User: The target is adenylate kinase from Candidatus Parcubacteria bacterium.

Target sequence: MNQKAIIFIGRSGCGKGTQSASLIDYFKLINENTLYLSTGNEFRKLIAEGDNFTSKKVDVIYDKGARHPDFLCITIIGNYFKNNFDPNKNLIMDGGLRSLNEAKTVSDVFDFYEIKNAHVFYLDVSHEWSVDKMKNRHRDDDSSDIFDAKKKWFDEEVIPAIEYLEHNSRFQFHKINGEQEIHKIHEDIQECLK

Starting minibinder: MTFKEFFLENRDMFFDLLIDLKDDEDDITNEELDEFLDFIIEGGDDSSFGESAYEAYQLGITMIEFAQNLLEDYVEYKEDQ

Folding the sequences together gives this model.
Amino acid sequence: MNQKAIIFIGRSGCGKGTQSASLIDYFKLINENTLYLSTGNEFRKLIAEGDNFTSKKVDVIYDKGARHPDFLCITIIGNYFKNNFDPNKNLIMDGGLRSLNEAKTVSDVFDFYEIKNAHVFYLDVSHEWSVDKMKNRHRDDDSSDIFDAKKKWFDEEVIPAIEYLEHNSRFQFHKINGEQEIHKIHEDIQECLK
Amino acid sequence: MTFKEFFLENRDMFFDLLIDLKDDEDDITNEELDEFLDFIIEGGDDSSFGESAYEAYQLGITMIEFAQNLLEDYVEYKEDQ
């Protein structure tokens, strides 16, 4: 099979998980297995270990909605690849390229594993769209102050990562309008993968 | 793998799916979605909730259909309370 590696990037609420699910369903239909790497899930596993200084410190950062340092995200990505990478499976990365350093590291990871068919999908939504999708939640990580912090992080750290990926010839970069119905976004993604 | 283990392994995916799918339904608020996620994460070990939908997913329905079935099942559960 011709392995595809898919990276989703975008603001909270832009539909990264939804489009991941749509692609997993598509690959399943054509009899291809897919690894789904969610850095959020990997951080939750780290917190659940519970018995060490790092897990307790990460738990505090998470409860406050603060940004994890690059080295922890890089460690989680590295461990996932070390333990799970299989050239006979497609790969979807949901999260984990939230800074220039993280994006550069992922490029190095793809070099090491000789991943040749790599796509970046920037699901572009406005900050206002993101807030609208997420508002009226009563979870601590969705408060008004968190939205302001997420906007600042996106503008200052994620945008430089997106720009790096856009100009890195290792990746086929696609900017997709994320303010569309689920099926239309999926159709746009499918057209890029042809 | 159990339903709860599968759900937790794919939590971020399900979160986005459920937010997007509930916008199509009009019957569920974001607050009710939070209650559903808490119900699955915190309270579900002894219940059969979601097991039929998970079995259908294991037999071949799509992830989107799975999430739709979970959402419908939760709305029905809430109405029966």

Advisor: All structures and binding changes here are computed predictions, not measurements.

User: What do the binder swaps M13Y and E31N do?

Advisor: This mutant is predicted to bind far worse. M13 nestles against target G17, A21, I24 and Y36, while E31 has no lasting contact. Tyrosine may be too bulky there, but the mutant cannot be placed reliably, so the cause is uncertain.

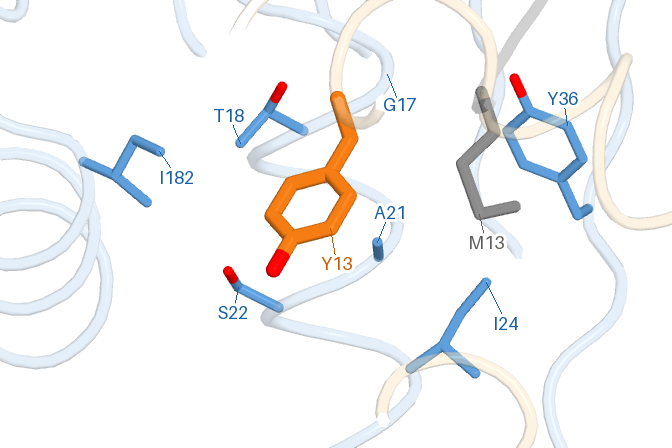
M13Y overlaid on the earlier pose near target A21, I24 and Y36, with the old side chain gray, the new orange and target residues blue. Dashes in these pictures mark polar contacts in a single prediction; the description keeps to bonds found in a majority of the models.

User: What about E9D with E25R?

Advisor: The modelled interaction gets stronger, and this becomes the baseline. D9 keeps the salt bridge to target K45, and position 25 stays unengaged. Binder D12 gains contacts with target G40 and N41, though D23 loses its bridge to target K133. The shorter acid may let the first helix settle closer.

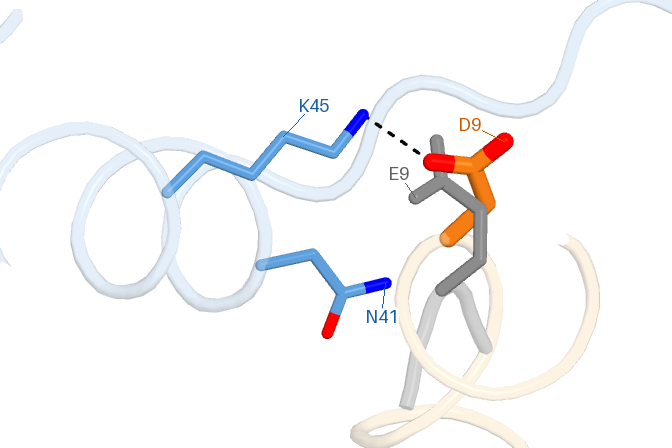
E9D beside target N41 and K45.

User: And D9E with L17F?

Advisor: The pair is predicted to be very damaging. Both positions keep their partners, with F17 resting on target T18 and A21 as leucine does. The ring may fit poorly, adding to any cost of reversing E9D.

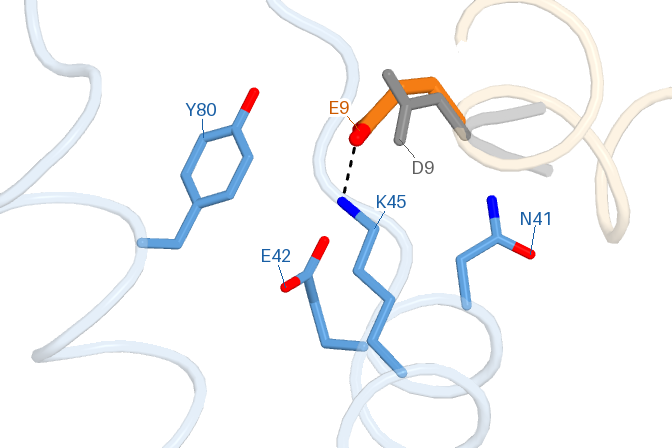
D9E near target N41, E42 and K45.

User: How do D16E and E31M fare?

Advisor: They are predicted to weaken binding. E16 adds hydrogen bonds to the backbone of target G15 and K16, but M31 gives up a salt bridge to target R139, a loss that may outweigh the gain.

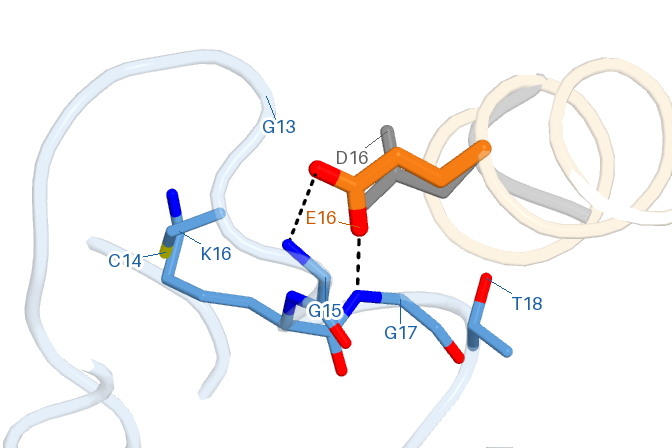
D16E against target G15, K16, G17 and T18.

User: What if D9E comes with M63E?

Advisor: The modelled interaction gets much weaker. Position 9 keeps its contacts. E63 gains a salt bridge to target K28 but sits against target D25 and the nonpolar A21 and I24, probably a poor setting for an acid. The cost of D9E cannot be separated out.

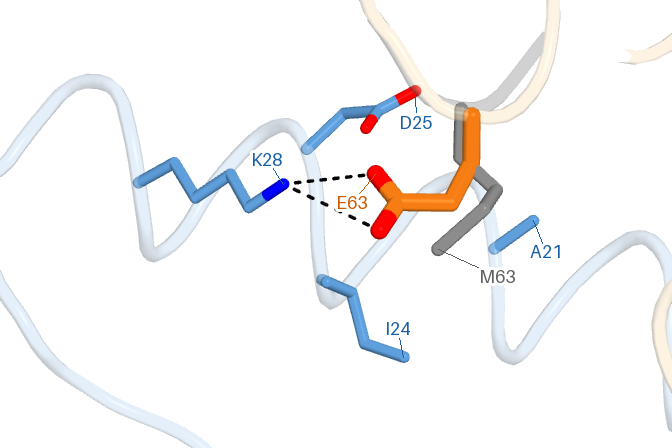
M63E among target A21, I24, D25 and K28.

User: What about D24W and T62H?

Advisor: This mutant is predicted to bind worse. W24 loses a glancing contact with target R137, while H62 still leans on target D25. Removing an acid near arginine may contribute.

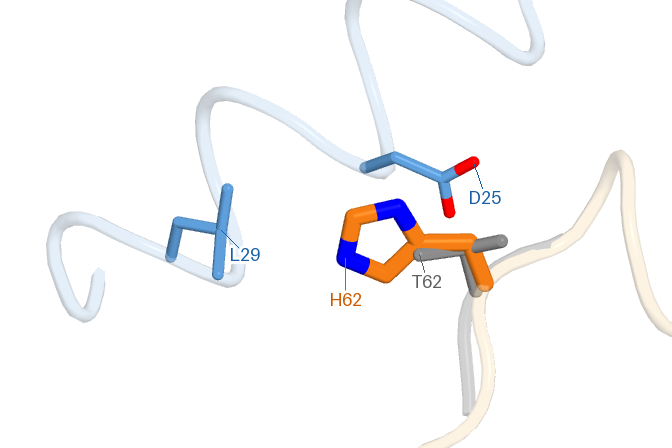
T62H near target D25 and L29.

User: And L8R with I64V?

Advisor: These swaps are predicted to be tolerated, with no real gain, so the baseline stays. Position 8 trades packing on target K45 for a brush with N41. V64 retains the backbone hydrogen bond to target D25, which may explain why a smaller side chain suffices.

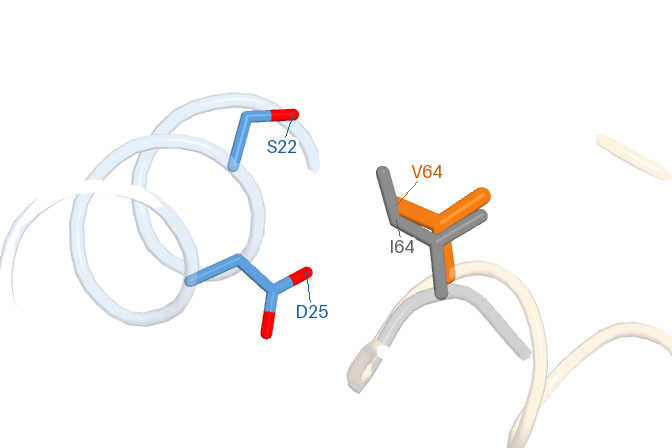
I64V near target S22 and D25.

User: What happens with D23P and I61E?

Advisor: The mutant is predicted to bind better, so both swaps join E9D and E25R in the baseline. P23 has no stable contact, and E61 keeps the backbone hydrogen bond to target K28. However, binder D24 gains a salt bridge to target R137, and D26 a backbone hydrogen bond to target H138. Proline may hold their loop in a useful shape, though neither swap appears alone.

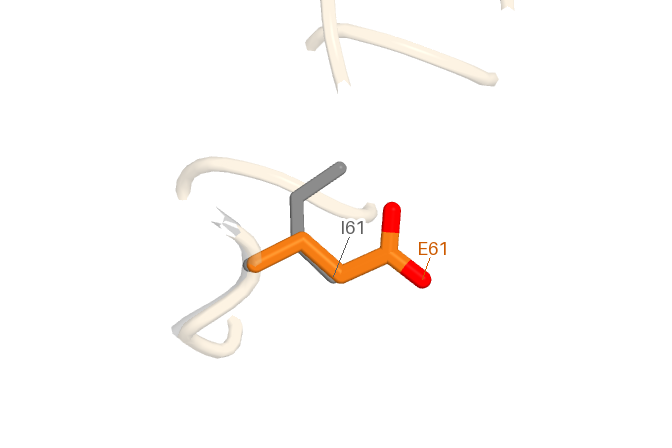
I61E, with no target residue near enough to draw.

User: How about D9T and D16L?

Advisor: Predicted binding is far worse, and no reliable pose emerges. In the baseline, D9 pairs with target K45 and D16 hydrogen-bonds to the backbone of target G17. Threonine lacks the charge and leucine's side chain cannot hydrogen-bond, so both anchors are plausibly lost.

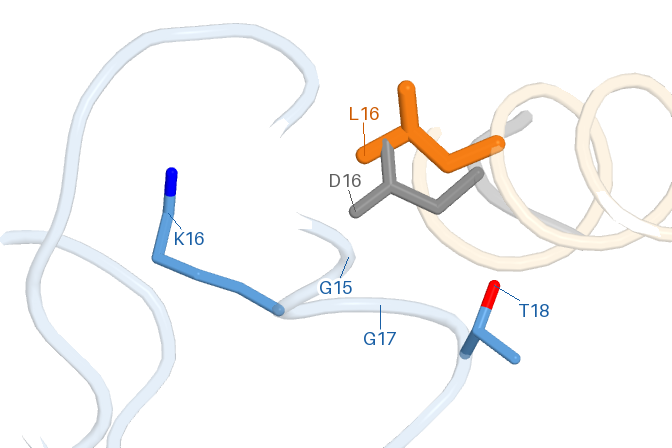
D16L beside target G15, K16, G17 and T18.

User: And D46N with L71F?

Advisor: The modelled interaction gets weaker. Neither position engages the target before or after, yet binder D24 loses its bridge to target R137, suggesting an indirect effect.

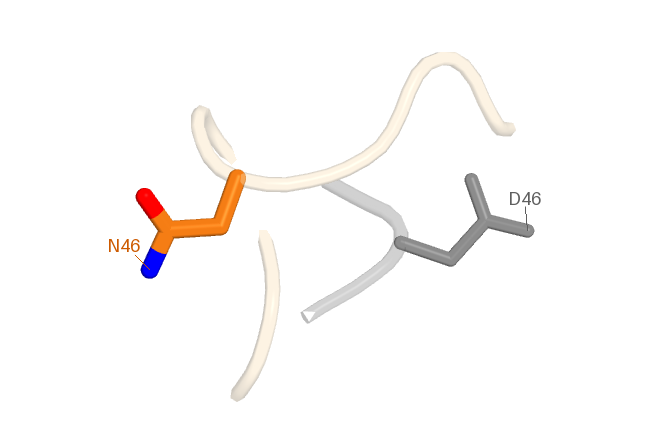
D46N, with the old binder overlaid on the new pose and no target residue in range.

User: What do I19V and N30K do?

Advisor: They are predicted to be damaging. V19 still grazes target K133 but no longer M134, and K30 keeps the hydrogen bond to the target's K133 backbone. Added positive charge may suit this basic stretch poorly.

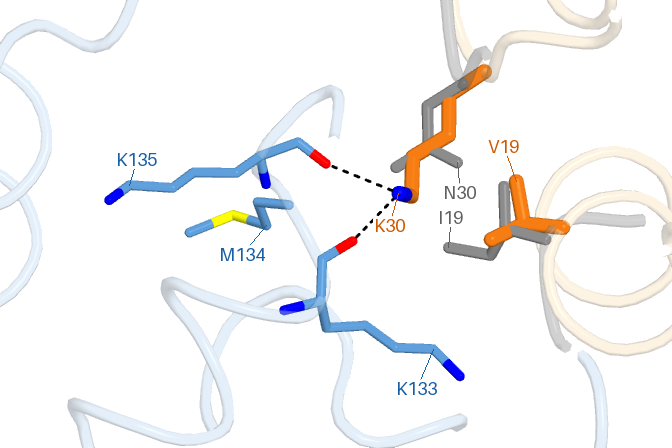
N30K and I19V near target K133, M134 and K135.

User: What about T62S with L71F?

Advisor: This pair is predicted to bind worse. S62 still touches target D25 and F71 stays off the interface, but binder D24 and D26 lose their links to target R137 and H138. Both L71F mutants lose the D24 bridge, which casts suspicion on that swap without isolating it.

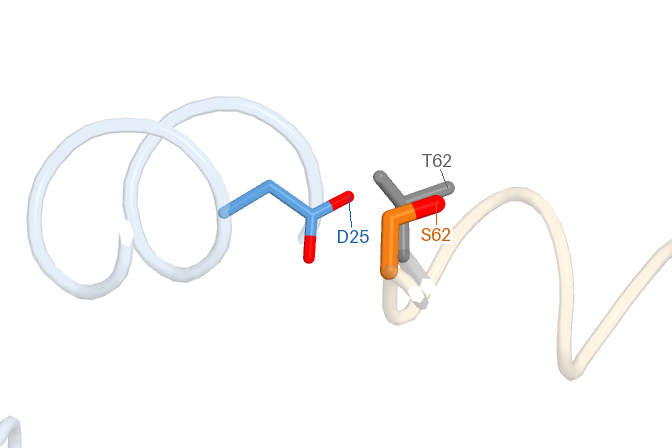
T62S beside target D25.

User: And N30I with Y57D?

Advisor: The modelled interaction weakens. I30 exchanges the hydrogen bond to target K133 for packing on M134. Binder positions 57 and 61 both lose backbone hydrogen bonds to target K28, perhaps loosening that edge.

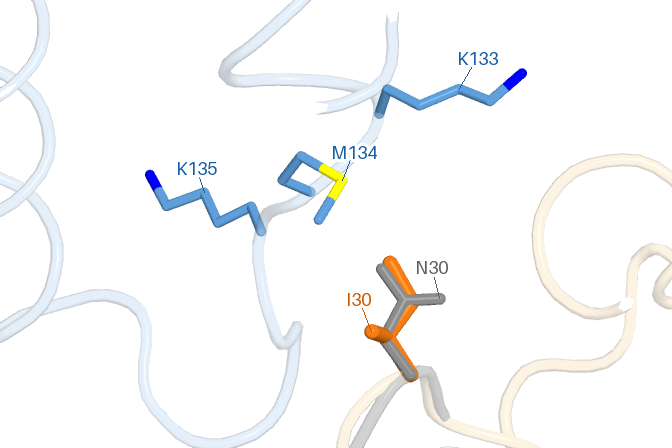
N30I near target K133, M134 and K135.

User: How do D9S and R11F fare?

Advisor: The mutant is predicted to bind worse. F11 lies against target R44 without arginine's charge repulsion, but S9 loses the bridge to target K45. The binder loop also lets go of target R137 and H138, and these losses may outweigh the relief.

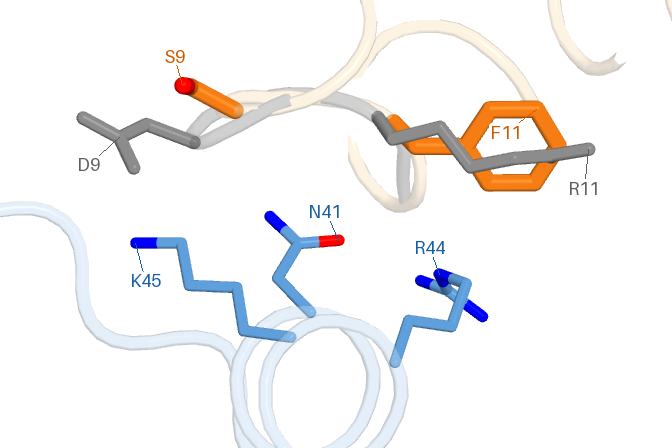
R11F and D9S near target N41, R44 and K45.

User: What about N30P and Y77W?

Advisor: Predicted binding is essentially unchanged, and the baseline stands. W77 has no steady partner, while P30 trades the bond to target K133 for packing on M134. I30 makes the same trade, hinting that Y57D is the costlier swap in that earlier pair.

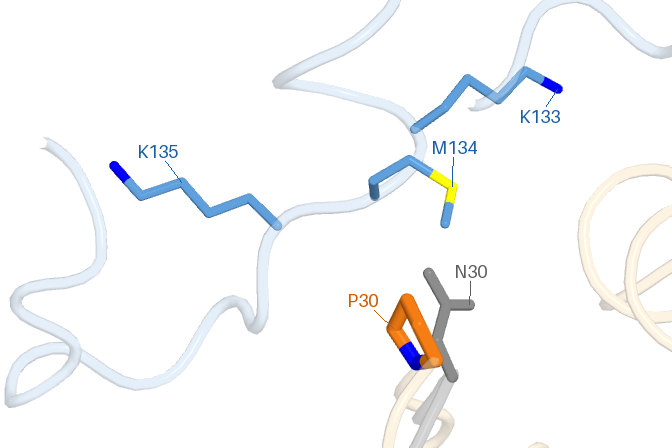
N30P beside target K133, M134 and K135.

User: And R11K with Y57K?

Advisor: The combination is predicted to be damaging. K11 adds a backbone hydrogen bond to target N41 but remains a positive charge beside R44. As with Y57D, binder positions 57 and 61 lose their bonds to target K28, suggesting that tyrosine helps position this segment.

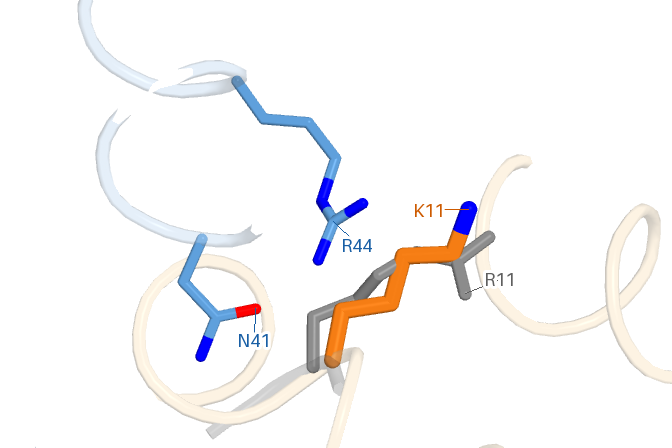
R11K near target N41 and R44.

User: What happens with D9S and D20S?

Advisor: The modelled interaction gets much weaker. Both serines keep hydrogen bonds, to target N41 and T18 respectively, but the salt bridges to target K45 and K133 disappear. Polarity alone seems unable to replace those charges.

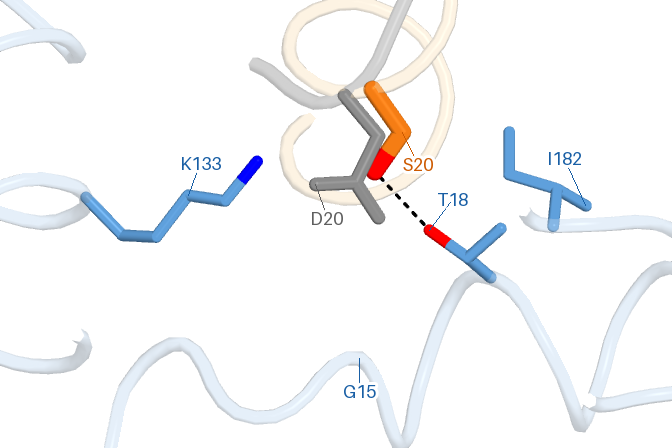
D20S among target T18, K133 and I182.

User: Which design comes out best overall?

Advisor: The one carrying E9D, D23P, E25R and I61E, which is predicted to bind better than the start.

Its sequence: MTFKEFFLDNRDMFFDLLIDLKPDRDDITNEELDEFLDFIIEGGDDSSFGESAYEAYQLGETMIEFAQNLLEDYVEYKEDQ

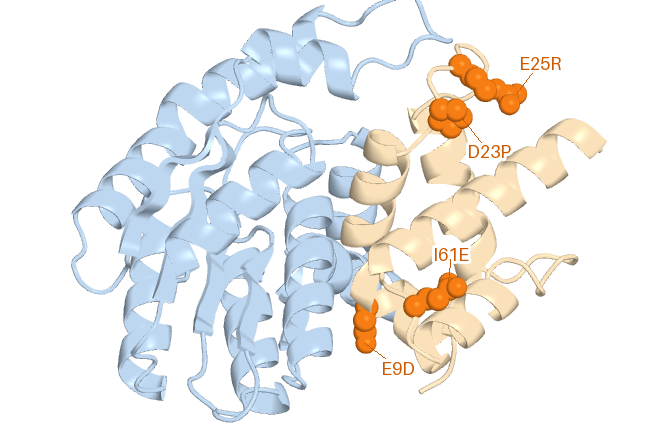
The final complex, with the target pale blue, the binder pale orange and side chains that differ from the start as orange spheres.

User: What does this target want from a binder?

Advisor: The predictions favor short acids along the binder's first helix: D9 facing target K45, D12 at target S38 and R44, D16 on the target's G17 backbone, and D20 between target T18 and K133. Among them, the flexible, nonpolar M13 and L17 cover the surface around target A21.

They also favor binder acids D24, D26 and E31 facing the target's R137 to R139 loop, possibly helped by proline at 23. Along the other edge, binder Y57, E61, M63 and I64 hold target K28 and D25 through backbone hydrogen bonds.

Because the swaps come in pairs, individual blame is tentative. Still, the predictions argue against aromatic rings at binder positions 13, 17 and 71, removing the acids at 9, 16 and 20, an acid at 63, and charged replacements for Y57.